# Designing a minibinder against a HEPN domain protein

The target is a SAV-6107-like HEPN domain-containing protein from Actinomycetes, or possibly one domain of it.

Target sequence: MQLRSGLRGLLPGRSREDRDLGRGVWRRAHDRFRRAVDRYHQVLEGVPDGVLRDDLEVCGARLAACLDAVRATCGEAQAAWPSEALEVPGGGVDLHRRLSRAGTLAAQAAQAAAMARTGPAPAGSSAGAAAVQRAVSQVERLVSGA

Starting binder, 75 residues: DDDAALSSLMRLFFKLFRAIDDFFEDGLDHGGGNDHAYELWYELQDRRDDFMWRLVELLLRASREEERRRRDYDD

Folding the sequences together gives this model.
Amino acid sequence: MQLRSGLRGLLPGRSREDRDLGRGVWRRAHDRFRRAVDRYHQVLEGVPDGVLRDDLEVCGARLAACLDAVRATCGEAQAAWPSEALEVPGGGVDLHRRLSRAGTLAAQAAQAAAMARTGPAPAGSSAGAAAVQRAVSQVERLVSGA
Amino acid sequence: DDDAALSSLMRLFFKLFRAIDDFFEDGLDHGGGNDHAYELWYELQDRRDDFMWRLVELLLRASREEERRRRDYDD
């Protein structure tokens, strides 16, 4: 039987995200990180073929893997320290701070990609990707090294 | 030029906003938080993220306009 249309609260995709991530601080941290990664890929779509594009595509794949890790971490955090409000549960403060910093650095990666895309260097230059690579490495340390 | 100035401005704002983020996190962690303080902090993060993205959009738009003018002048 198909899922009943018009029963939005019972649709598996949306109900599952609400259950897995809640509607509090872990959901906010996840959604903020996802938005940064989406913005990175929007920048990447306009990068011409070349060495810079290739380097930024690798960084994009690394950010996508980080998003998967952030989603899993936020789901585990929601299970351990449920949040449906704005205050960070006391046991989760250090984790929440790390996720917030990761979101900020993911946004920095998108900014660095935009500056590399519009810079004066030719598409064959790898110098523009270095800032992106540094930001992504910092994101990876924050999301993996708990 | 305009792209270089905008890029420098974006880097300056990013450093400033990271410092502000750290300040709020330290204050909230040390018992300075209530629901309004957390709401303000998250709202400022969201507004900061959107502001920085708007600067990115302006940078990319300026770059496209410059490239279009070069194509028109080319040949």
């Amino acid at each position: 039987m198909q899922l009943r249309s018009g029963l939005r609260g019972l649709l598996p995709g949306r109900s599952r995200e609400d259950r897995d991530l809640g509607r509090g601080v872990w959901r906010r941290a996840h959604d903020r990180f996802r938005r940064a990664v989406d913005r990175y890929h929007q920048v990447l779509e306009g990068v011409p073929d070349g060495v810079l594009r290739d380097d930024l595509e690798v960084c994009g794949a690394r950010l996508a893997a980080c998003l998967d890790a952030v989603r899993a971490t936020c789901g585990e955090a929601q299970a351990a320290w449920p949040s449906e409000a704005l205050e960070v549960p006391g046991g989760g403060v250090d984790l929440h701070r790390r996720l917030s910093r990761a979101g900020t650095l993911a946004a920095q990666a998108a900014q660095a990609a935009a500056m590399a895309r519009t810079g004066p260097a030719p598409a064959g230059s790898s110098a523009g990707a270095a800032a992106v690579q540094r930001a992504v490495s910092q994101v990876e340390r924050l999301v993996s090294g708990a | 030029d305009d792209d270089a100035a905008l890029s420098s401005l974006m880097r300056l704002f990013f450093k400033l906003f990271r410092a502000i983020d750290d300040f709020f996190e330290d204050g909230l962690d040390h018992g300075g938080g209530n629901d309004h303080a957390y709401e303000l902090w998250y709202e400022l993060q969201d507004r900061r993220d959107d502001f920085m993205w708007r600067l990115v959009e302006l940078l990319l738009r300026a770059s496209r306009e410059e490239e279009r003018r070069r194509r028109d002048y080319d040949d």

The site is mostly helical and rich in arginine. Target R28, R32, R35 and R39 line one helix, with Q42 and V43 just beyond. Another target helix carries H96, R97 and R101, then a largely uncharged stretch including T104, Q108, Q111, A114, M115 and T118. A target loop adds L86, E87 and V88. The binder meets this surface with helices 1 and 2.

All structures and binding outcomes here are computed, not measured. Each mutant is made from the current lead, the best design so far, and replaces it only if predicted to be better.

## 1. E39Q

Binder E39, on helix 2, rests against target L86. Basically, E39Q pushes predicted binding nowhere. Glutamine keeps the contact with a similar shape and no charge, which suggests that the charge is dispensable.

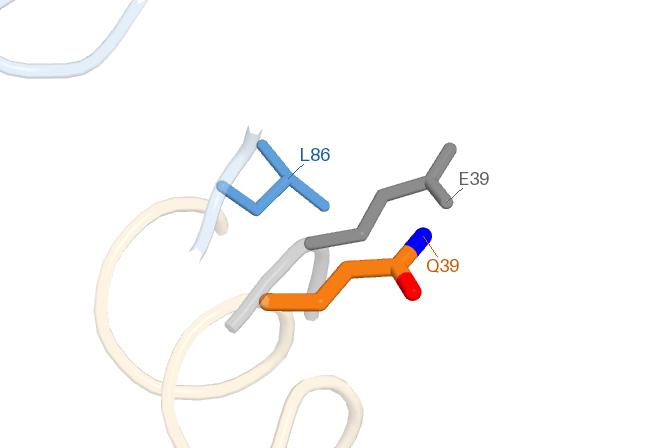
E39Q beside target L86, with the old side chain gray, the new one orange and the target blue. These views use one predicted model apiece and draw its polar contacts as dashes; a bond that most other predictions lack is treated as absent in the text.

## 2. Q45S and D49P

On helix 2, binder Q45 lies against target R32 and hydrogen-bonds to target S100, while binder D49 forms a salt bridge with that same arginine. It is through Q45S and D49P that the binder is modified, and its predicted affinity falls sharply.

The mutant cannot be placed reliably on the target. Proline lacks the backbone amide hydrogen that a helix needs and cannot replace the salt bridge, so it is a plausible cause, but the two substitutions are not separated.

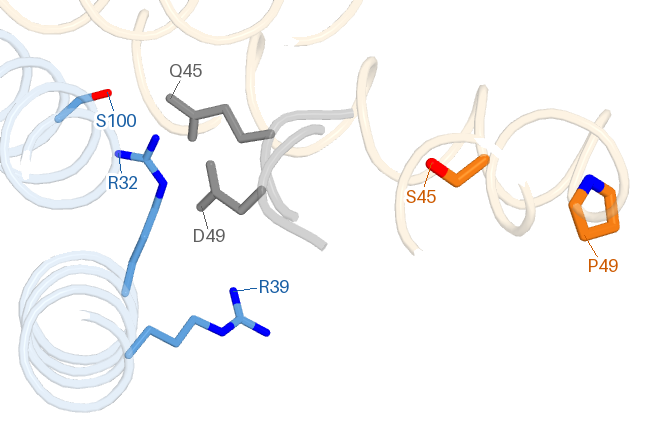
Q45S and D49P laid onto the earlier design's pose, with target R32, R39 and S100.

## 3. E39A and L60E

Binder E39 touches target L86, and binder L60, farther along helix 2, leans on target R117. Status of E39A with L60E: predicted affinity retained from the current lead.

The alanine only grazes target L86. The glutamate brushes target V43, A114 and R117 without forming a salt bridge, and binder Y42 gains a backbone hydrogen bond to target R28. Neither original side chain seems essential.

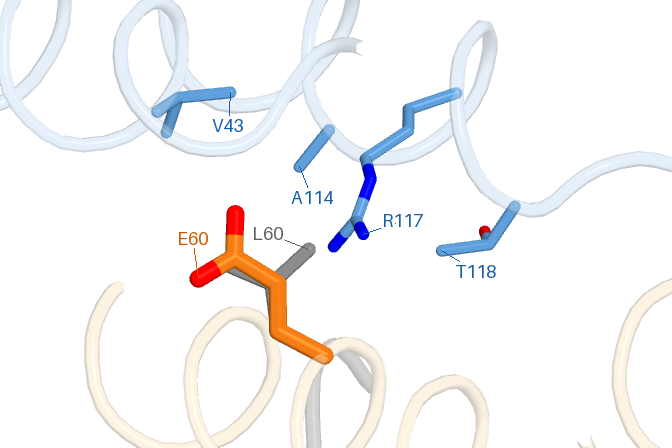
L60E near target V43, A114, R117 and T118.

## 4. D26E

Binder D26, on helix 1, has no lasting contact with the target. The D26E mutant is assessed here, and its computed binding is on par with that of the current lead. The longer acid also finds no partner, presumably leaving the interface much as it is.

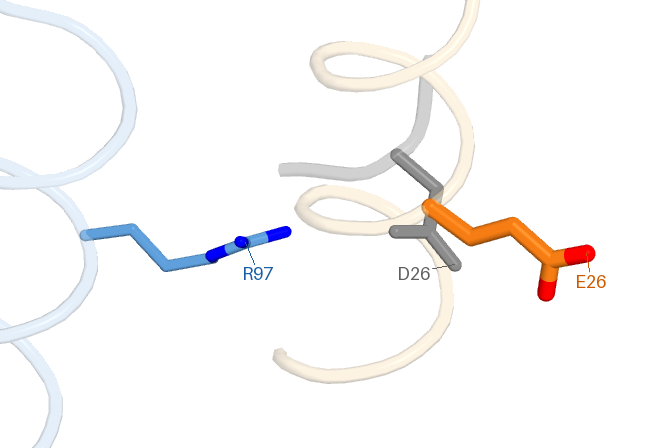
D26E, shown with target R97.

## 5. D50Y

Binder D50, on helix 2, forms a salt bridge with target R39. For D50Y, the call on predicted binding is no difference.

Tyrosine makes no persistent contact, while the backbone hydrogen bond from binder Y42 to target R28 appears again. The lost bridge may be worth little, as is common when water competes for exposed charges.

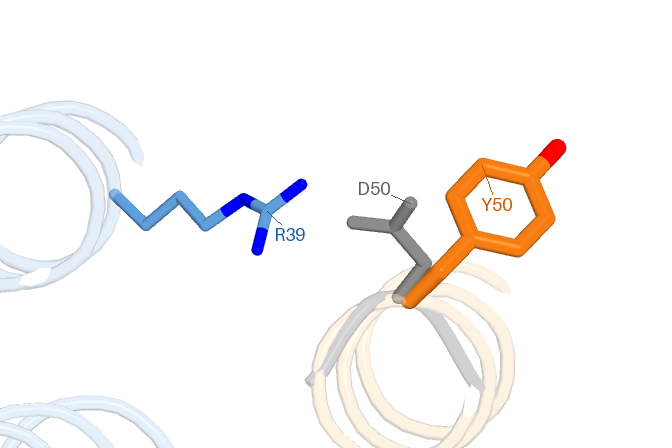
D50Y, shown with target R39.

## 6. S7N and Y38F

Binder S7, on helix 1, grazes target M115, and binder Y38, on helix 2, sits against target V88. The binder with S7N and Y38F is predicted to match the current lead.

Asparagine stays as marginal as serine, and phenylalanine meets target E87 and V88. Binder W41 gains contact with target S100 and binder Y42 hydrogen-bonds to target H96, but binder E25 loses its salt bridge to target R101. These shifts may offset one another.

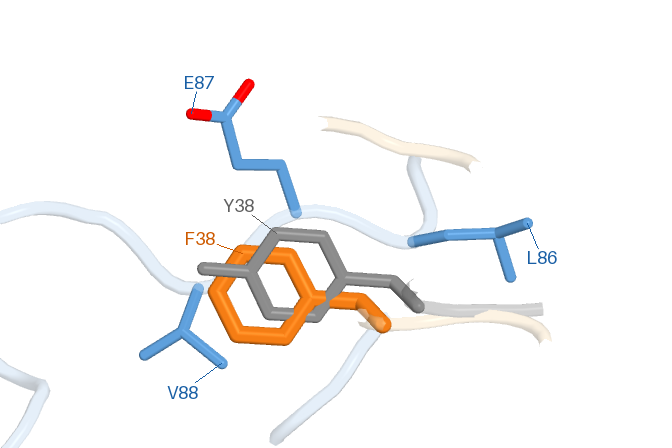
Y38F beside target L86, E87 and V88.

## 7. D22M and D29F

On helix 1, binder D22 has no regular partner, while binder D29 pairs its charge with target R97. Basically, D22M and D29F leave modelled binding where it is.

Methionine just reaches target R101, and phenylalanine settles against target V88. The new nonpolar contact may compensate for the lost salt bridge.

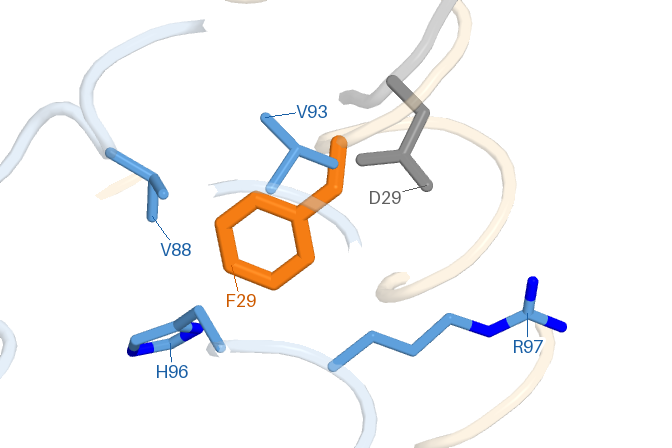
D29F with target V88, V93, H96 and R97.

## 8. D35H and S63G

Binder D35, in a loop, lies near another negative charge, target E87. Binder S63, on helix 2, touches target T118. The binder is modified through D35H and S63G, and its expected affinity holds steady.

Histidine contacts target L86 and E87, with a backbone hydrogen bond to the latter, and binder Y42 hydrogen-bonds to target H96. Glycine gives up target T118. Relief of repulsion could be balanced by that loss, or both effects could be small.

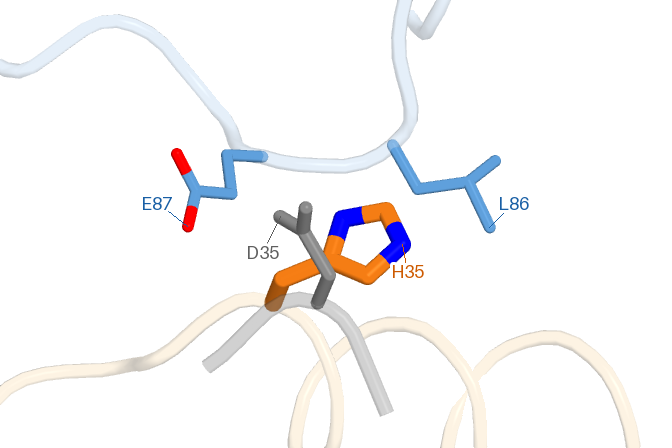
D35H beside target L86 and E87.

## 9. E25D

Binder E25, on helix 1, makes a salt bridge with target R101. Status of E25D: predicted affinity improved over the current lead. The substitution is carried forward.

Aspartate keeps the bridge with a shorter side chain, which may lose less freedom on binding. Binder Y42 also gains its backbone hydrogen bond to target R28, but that bond brings no net gain in mutants 3 and 5, so it is a doubtful explanation.

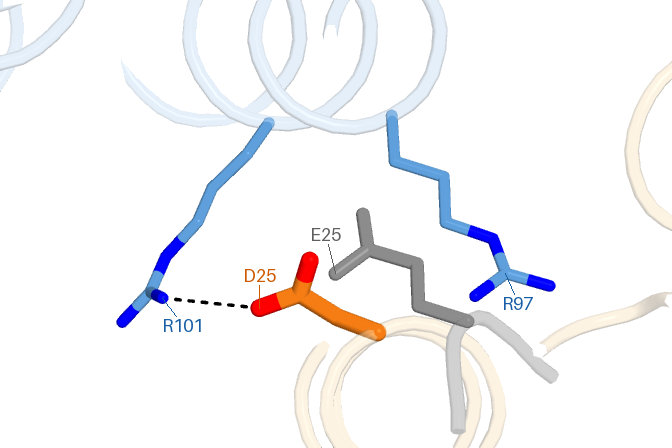
E25D with target R97 and R101, the old binder laid onto the new pose.

## 10. W53E and V56Y

On helix 2, binder W53 covers target R39, Q42 and V43, and binder V56 fits against target Q111 and A114. It is the mutant with W53E and V56Y that is assessed here, and its predicted binding is far weaker than that of the current lead.

No trustworthy bound arrangement emerges. Glutamate removes a broad aromatic surface, and tyrosine may be too bulky for the space that valine fills. Either or both could be responsible.

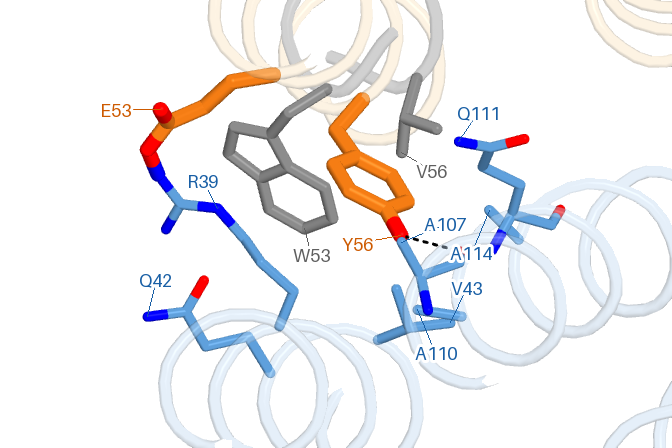
W53E and V56Y with target residues including R39, Q42, V43, Q111 and A114.

## 11. R48D

Binder R48, on helix 2, sits close to the like charge of target R32, and in the starting design it also hydrogen-bonds to target T104. For R48D, the call on predicted binding is far worse.

The complex is too uncertain to read contacts from. Charge alone would favor an acid here, so arginine probably supplies something else, perhaps its reach toward target T104 or stabilization of its own acid-rich helix. A nearby like charge does not by itself make a residue a liability.

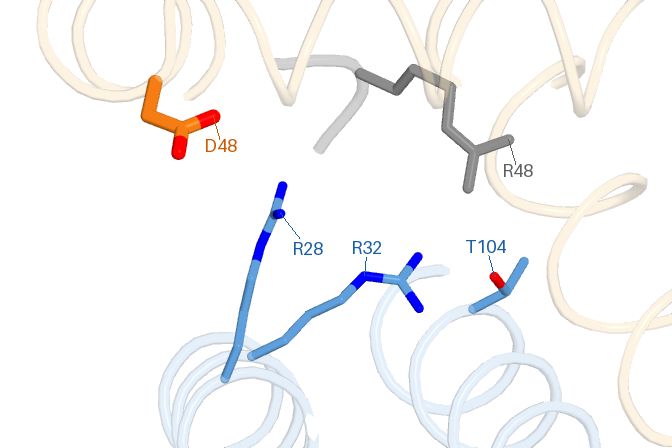
R48D laid onto the earlier design's pose, with target R28, R32 and T104.

## 12. Y38F and Y42L

In the current lead, both of these helix 2 tyrosines touch target H96, and binder Y38 hydrogen-bonds to it. Binder Y42 also bonds to the backbone of target V25, and meets target R28 through packing and a backbone hydrogen bond. The binder with Y38F and Y42L matches the current lead in computed affinity.

Phenylalanine spreads over target V25, E87, V88, P89 and H96. Leucine keeps the interactions with target R28 and adds target L86. Binder D35 and W41 gain contacts, while binder M10 loses target Q111 and binder D46 loses target R35. This region seems able to repack around different hydrophobic groups.

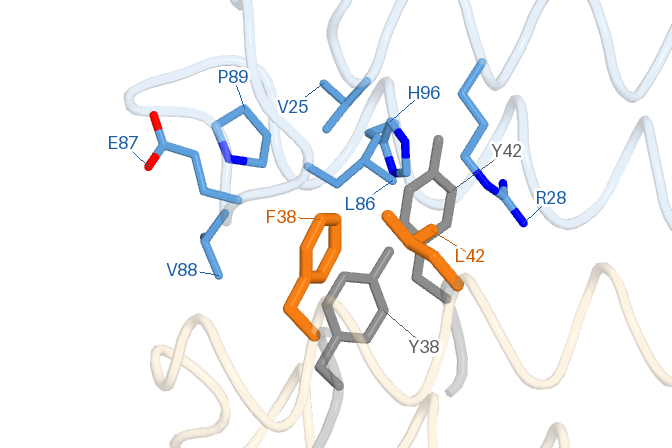
Y38F and Y42L with target V25, R28, L86, E87, V88, P89 and H96.

## 13. R11Y

Binder R11, on helix 1, only skims target M115 in the current lead. Basically, R11Y moves predicted binding neither up nor down. Tyrosine has no stable hold on the target, consistent with a peripheral position.

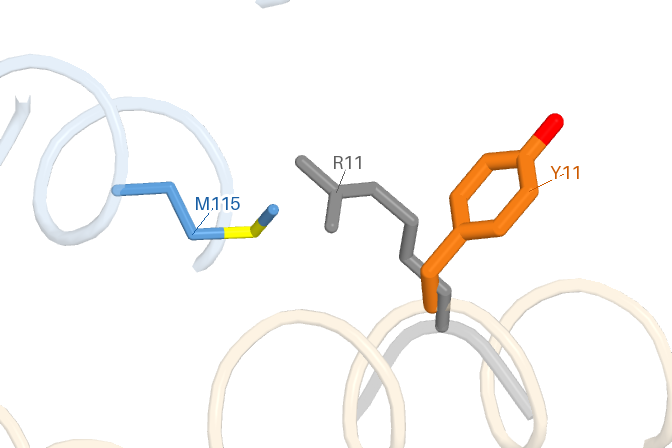
R11Y, shown with target M115.

## 14. H30S

Binder H30, on helix 1, makes no sustained contact with the target. It is through H30S that the binder is modified, and its modelled affinity holds steady. Serine is equally uninvolved, which likely explains the tolerance.

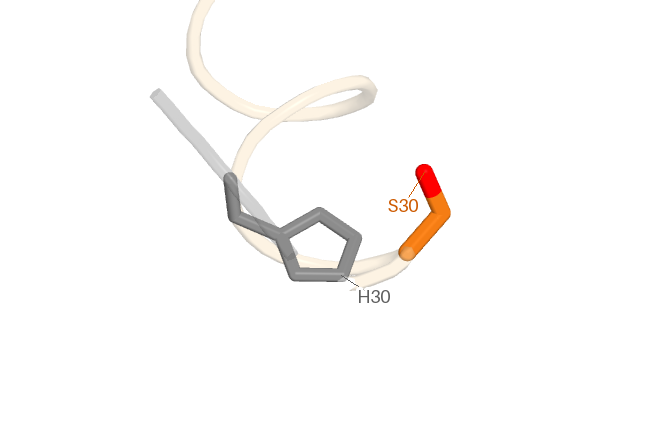
H30S, with the old binder laid onto the new pose and no target residue near enough to draw.

## 15. Q45A and M52L

On helix 2, binder Q45 rests on target R32 and binder M52 on target Q111. Status of Q45A with M52L: computed affinity retained.

Both replacements keep those partners. Binder Y38 gains target R97, and binder Y42 trades target R28 for target S100. Tolerance of alanine at position 45 adds to the suspicion that proline is the problem in mutant 2.

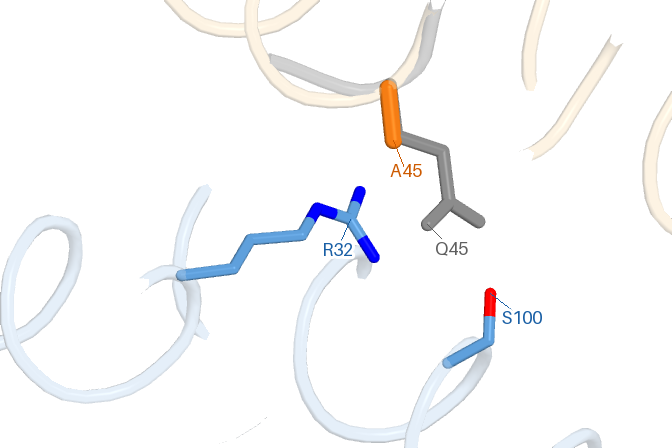
Q45A with target R32 and S100.

## 16. D50E

Binder D50 still pairs with target R39 in the current lead. The D50E mutant is assessed here, and its expected binding is on par with that of the lead.

Glutamate bridges to both target R35 and R39, and binder D22 gains a salt bridge to target R101. Together with D50Y, this suggests that salt bridges at position 50 count for little, whether removed or added.

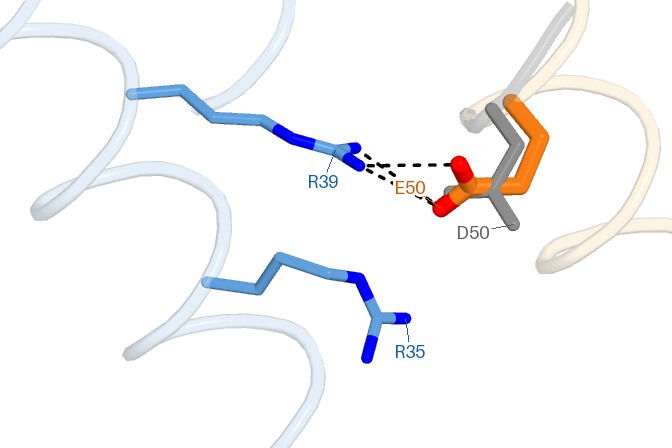
D50E with target R35 and R39.

## 17. Q45E

Binder Q45 presents a neutral amide to target R32. For Q45E, the call on modelled binding is no difference.

Glutamate keeps the packing, forms a salt bridge with target R32 and hydrogen-bonds to target S100. The cost of stripping water from the new charge may cancel these gains.

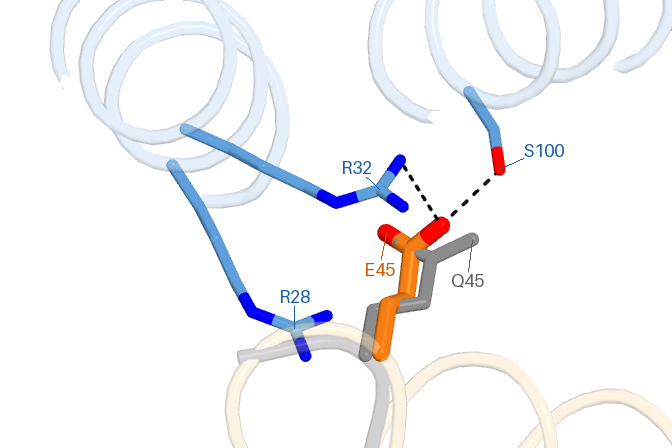
Q45E with target R28, R32 and S100.

## 18. F14R and S63H

Binder F14, on helix 1, lies against target Q108, and binder S63, on helix 2, against target T118. The binder with F14R and S63H is predicted to outbind the current lead. Both substitutions are carried forward.

Each new residue keeps the same partner. Binder D25 adds a backbone hydrogen bond to target R97 and binder Q45 a hydrogen bond to target R32, while binder Y42 loses its packing against target R28. Arginine may suit a polar glutamine better than phenylalanine does, and histidine offers more surface than serine, but neither can be credited alone.

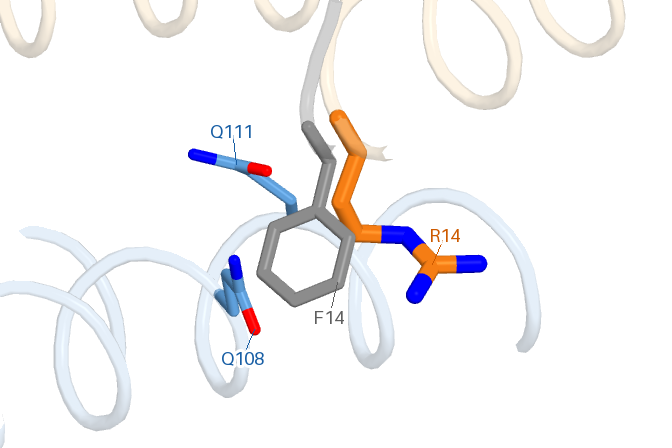
F14R with target Q108 and Q111.

## 19. S7K

Binder S7, early in helix 1, makes only glancing contact with target M115. Basically, S7K pushes predicted binding upward, and the substitution is kept.

Lysine lies along target M115 and T118 and hydrogen-bonds to both the side chain and the backbone of that threonine, although binder L59 loses contact with target M115. Reach is a likely explanation, since the shorter asparagine in mutant 6 makes no such bonds.

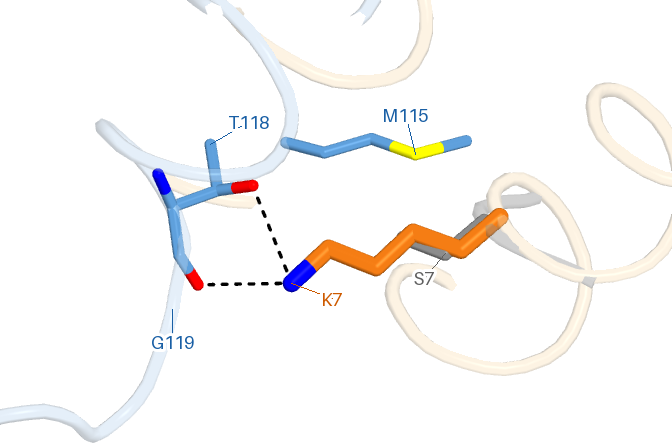
S7K with target M115, T118 and G119.

## The resulting design

The best design carries S7K, F14R, E25D and S63H. It is predicted to bind far better than the starting binder, and its interface is modelled with confidence.

Final sequence: DDDAALKSLMRLFRKLFRAIDDFFDDGLDHGGGNDHAYELWYELQDRRDDFMWRLVELLLRAHREEERRRRDYDD

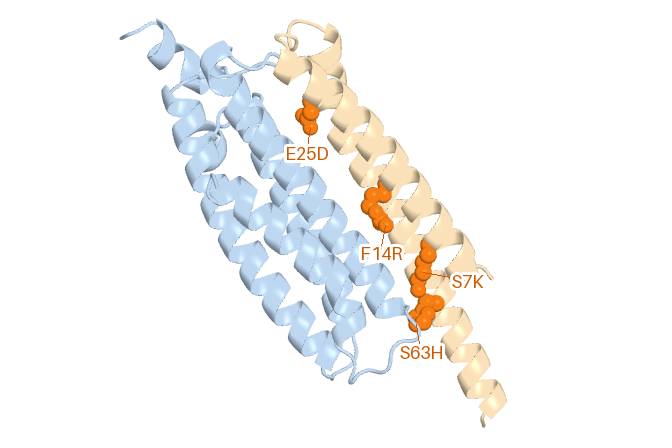
The final complex, with the target pale blue, the binder pale orange and the side chains that differ from the start as orange spheres.

## What this target wants from a binder

The predictions favor an unbroken helix 2 at the center of the interface. There, binder W53 lays a large aromatic ring over target R39, Q42 and V43, compact binder V56 meets target Q111 and A114, binder R48 reaches target T104, and acidic binder D49 pairs with target R32. Of these, only R48 is tested alone.

Around that center, the predictions favor a short acid at binder position 25, facing target R97 and R101, and a long hydrogen-bond donor at position 7, facing target T118. Arginine at 14 and histidine at 63 are favored as a pair. Binder positions 11, 26, 30, 39, 45 and 50 appear permissive, and 38 and 42 accept the other hydrophobic residues tried.

The changes to avoid, on these predictions, are an aspartate at binder position 48, a mid-helix proline at 49 combined with serine at 45, and an acid at 53 combined with a bulky ring at 56. Although the target is rich in arginine, extra salt bridges from positions 45 and 50 bring no predicted gain, so side-chain length and fit look like better guides than charge alone.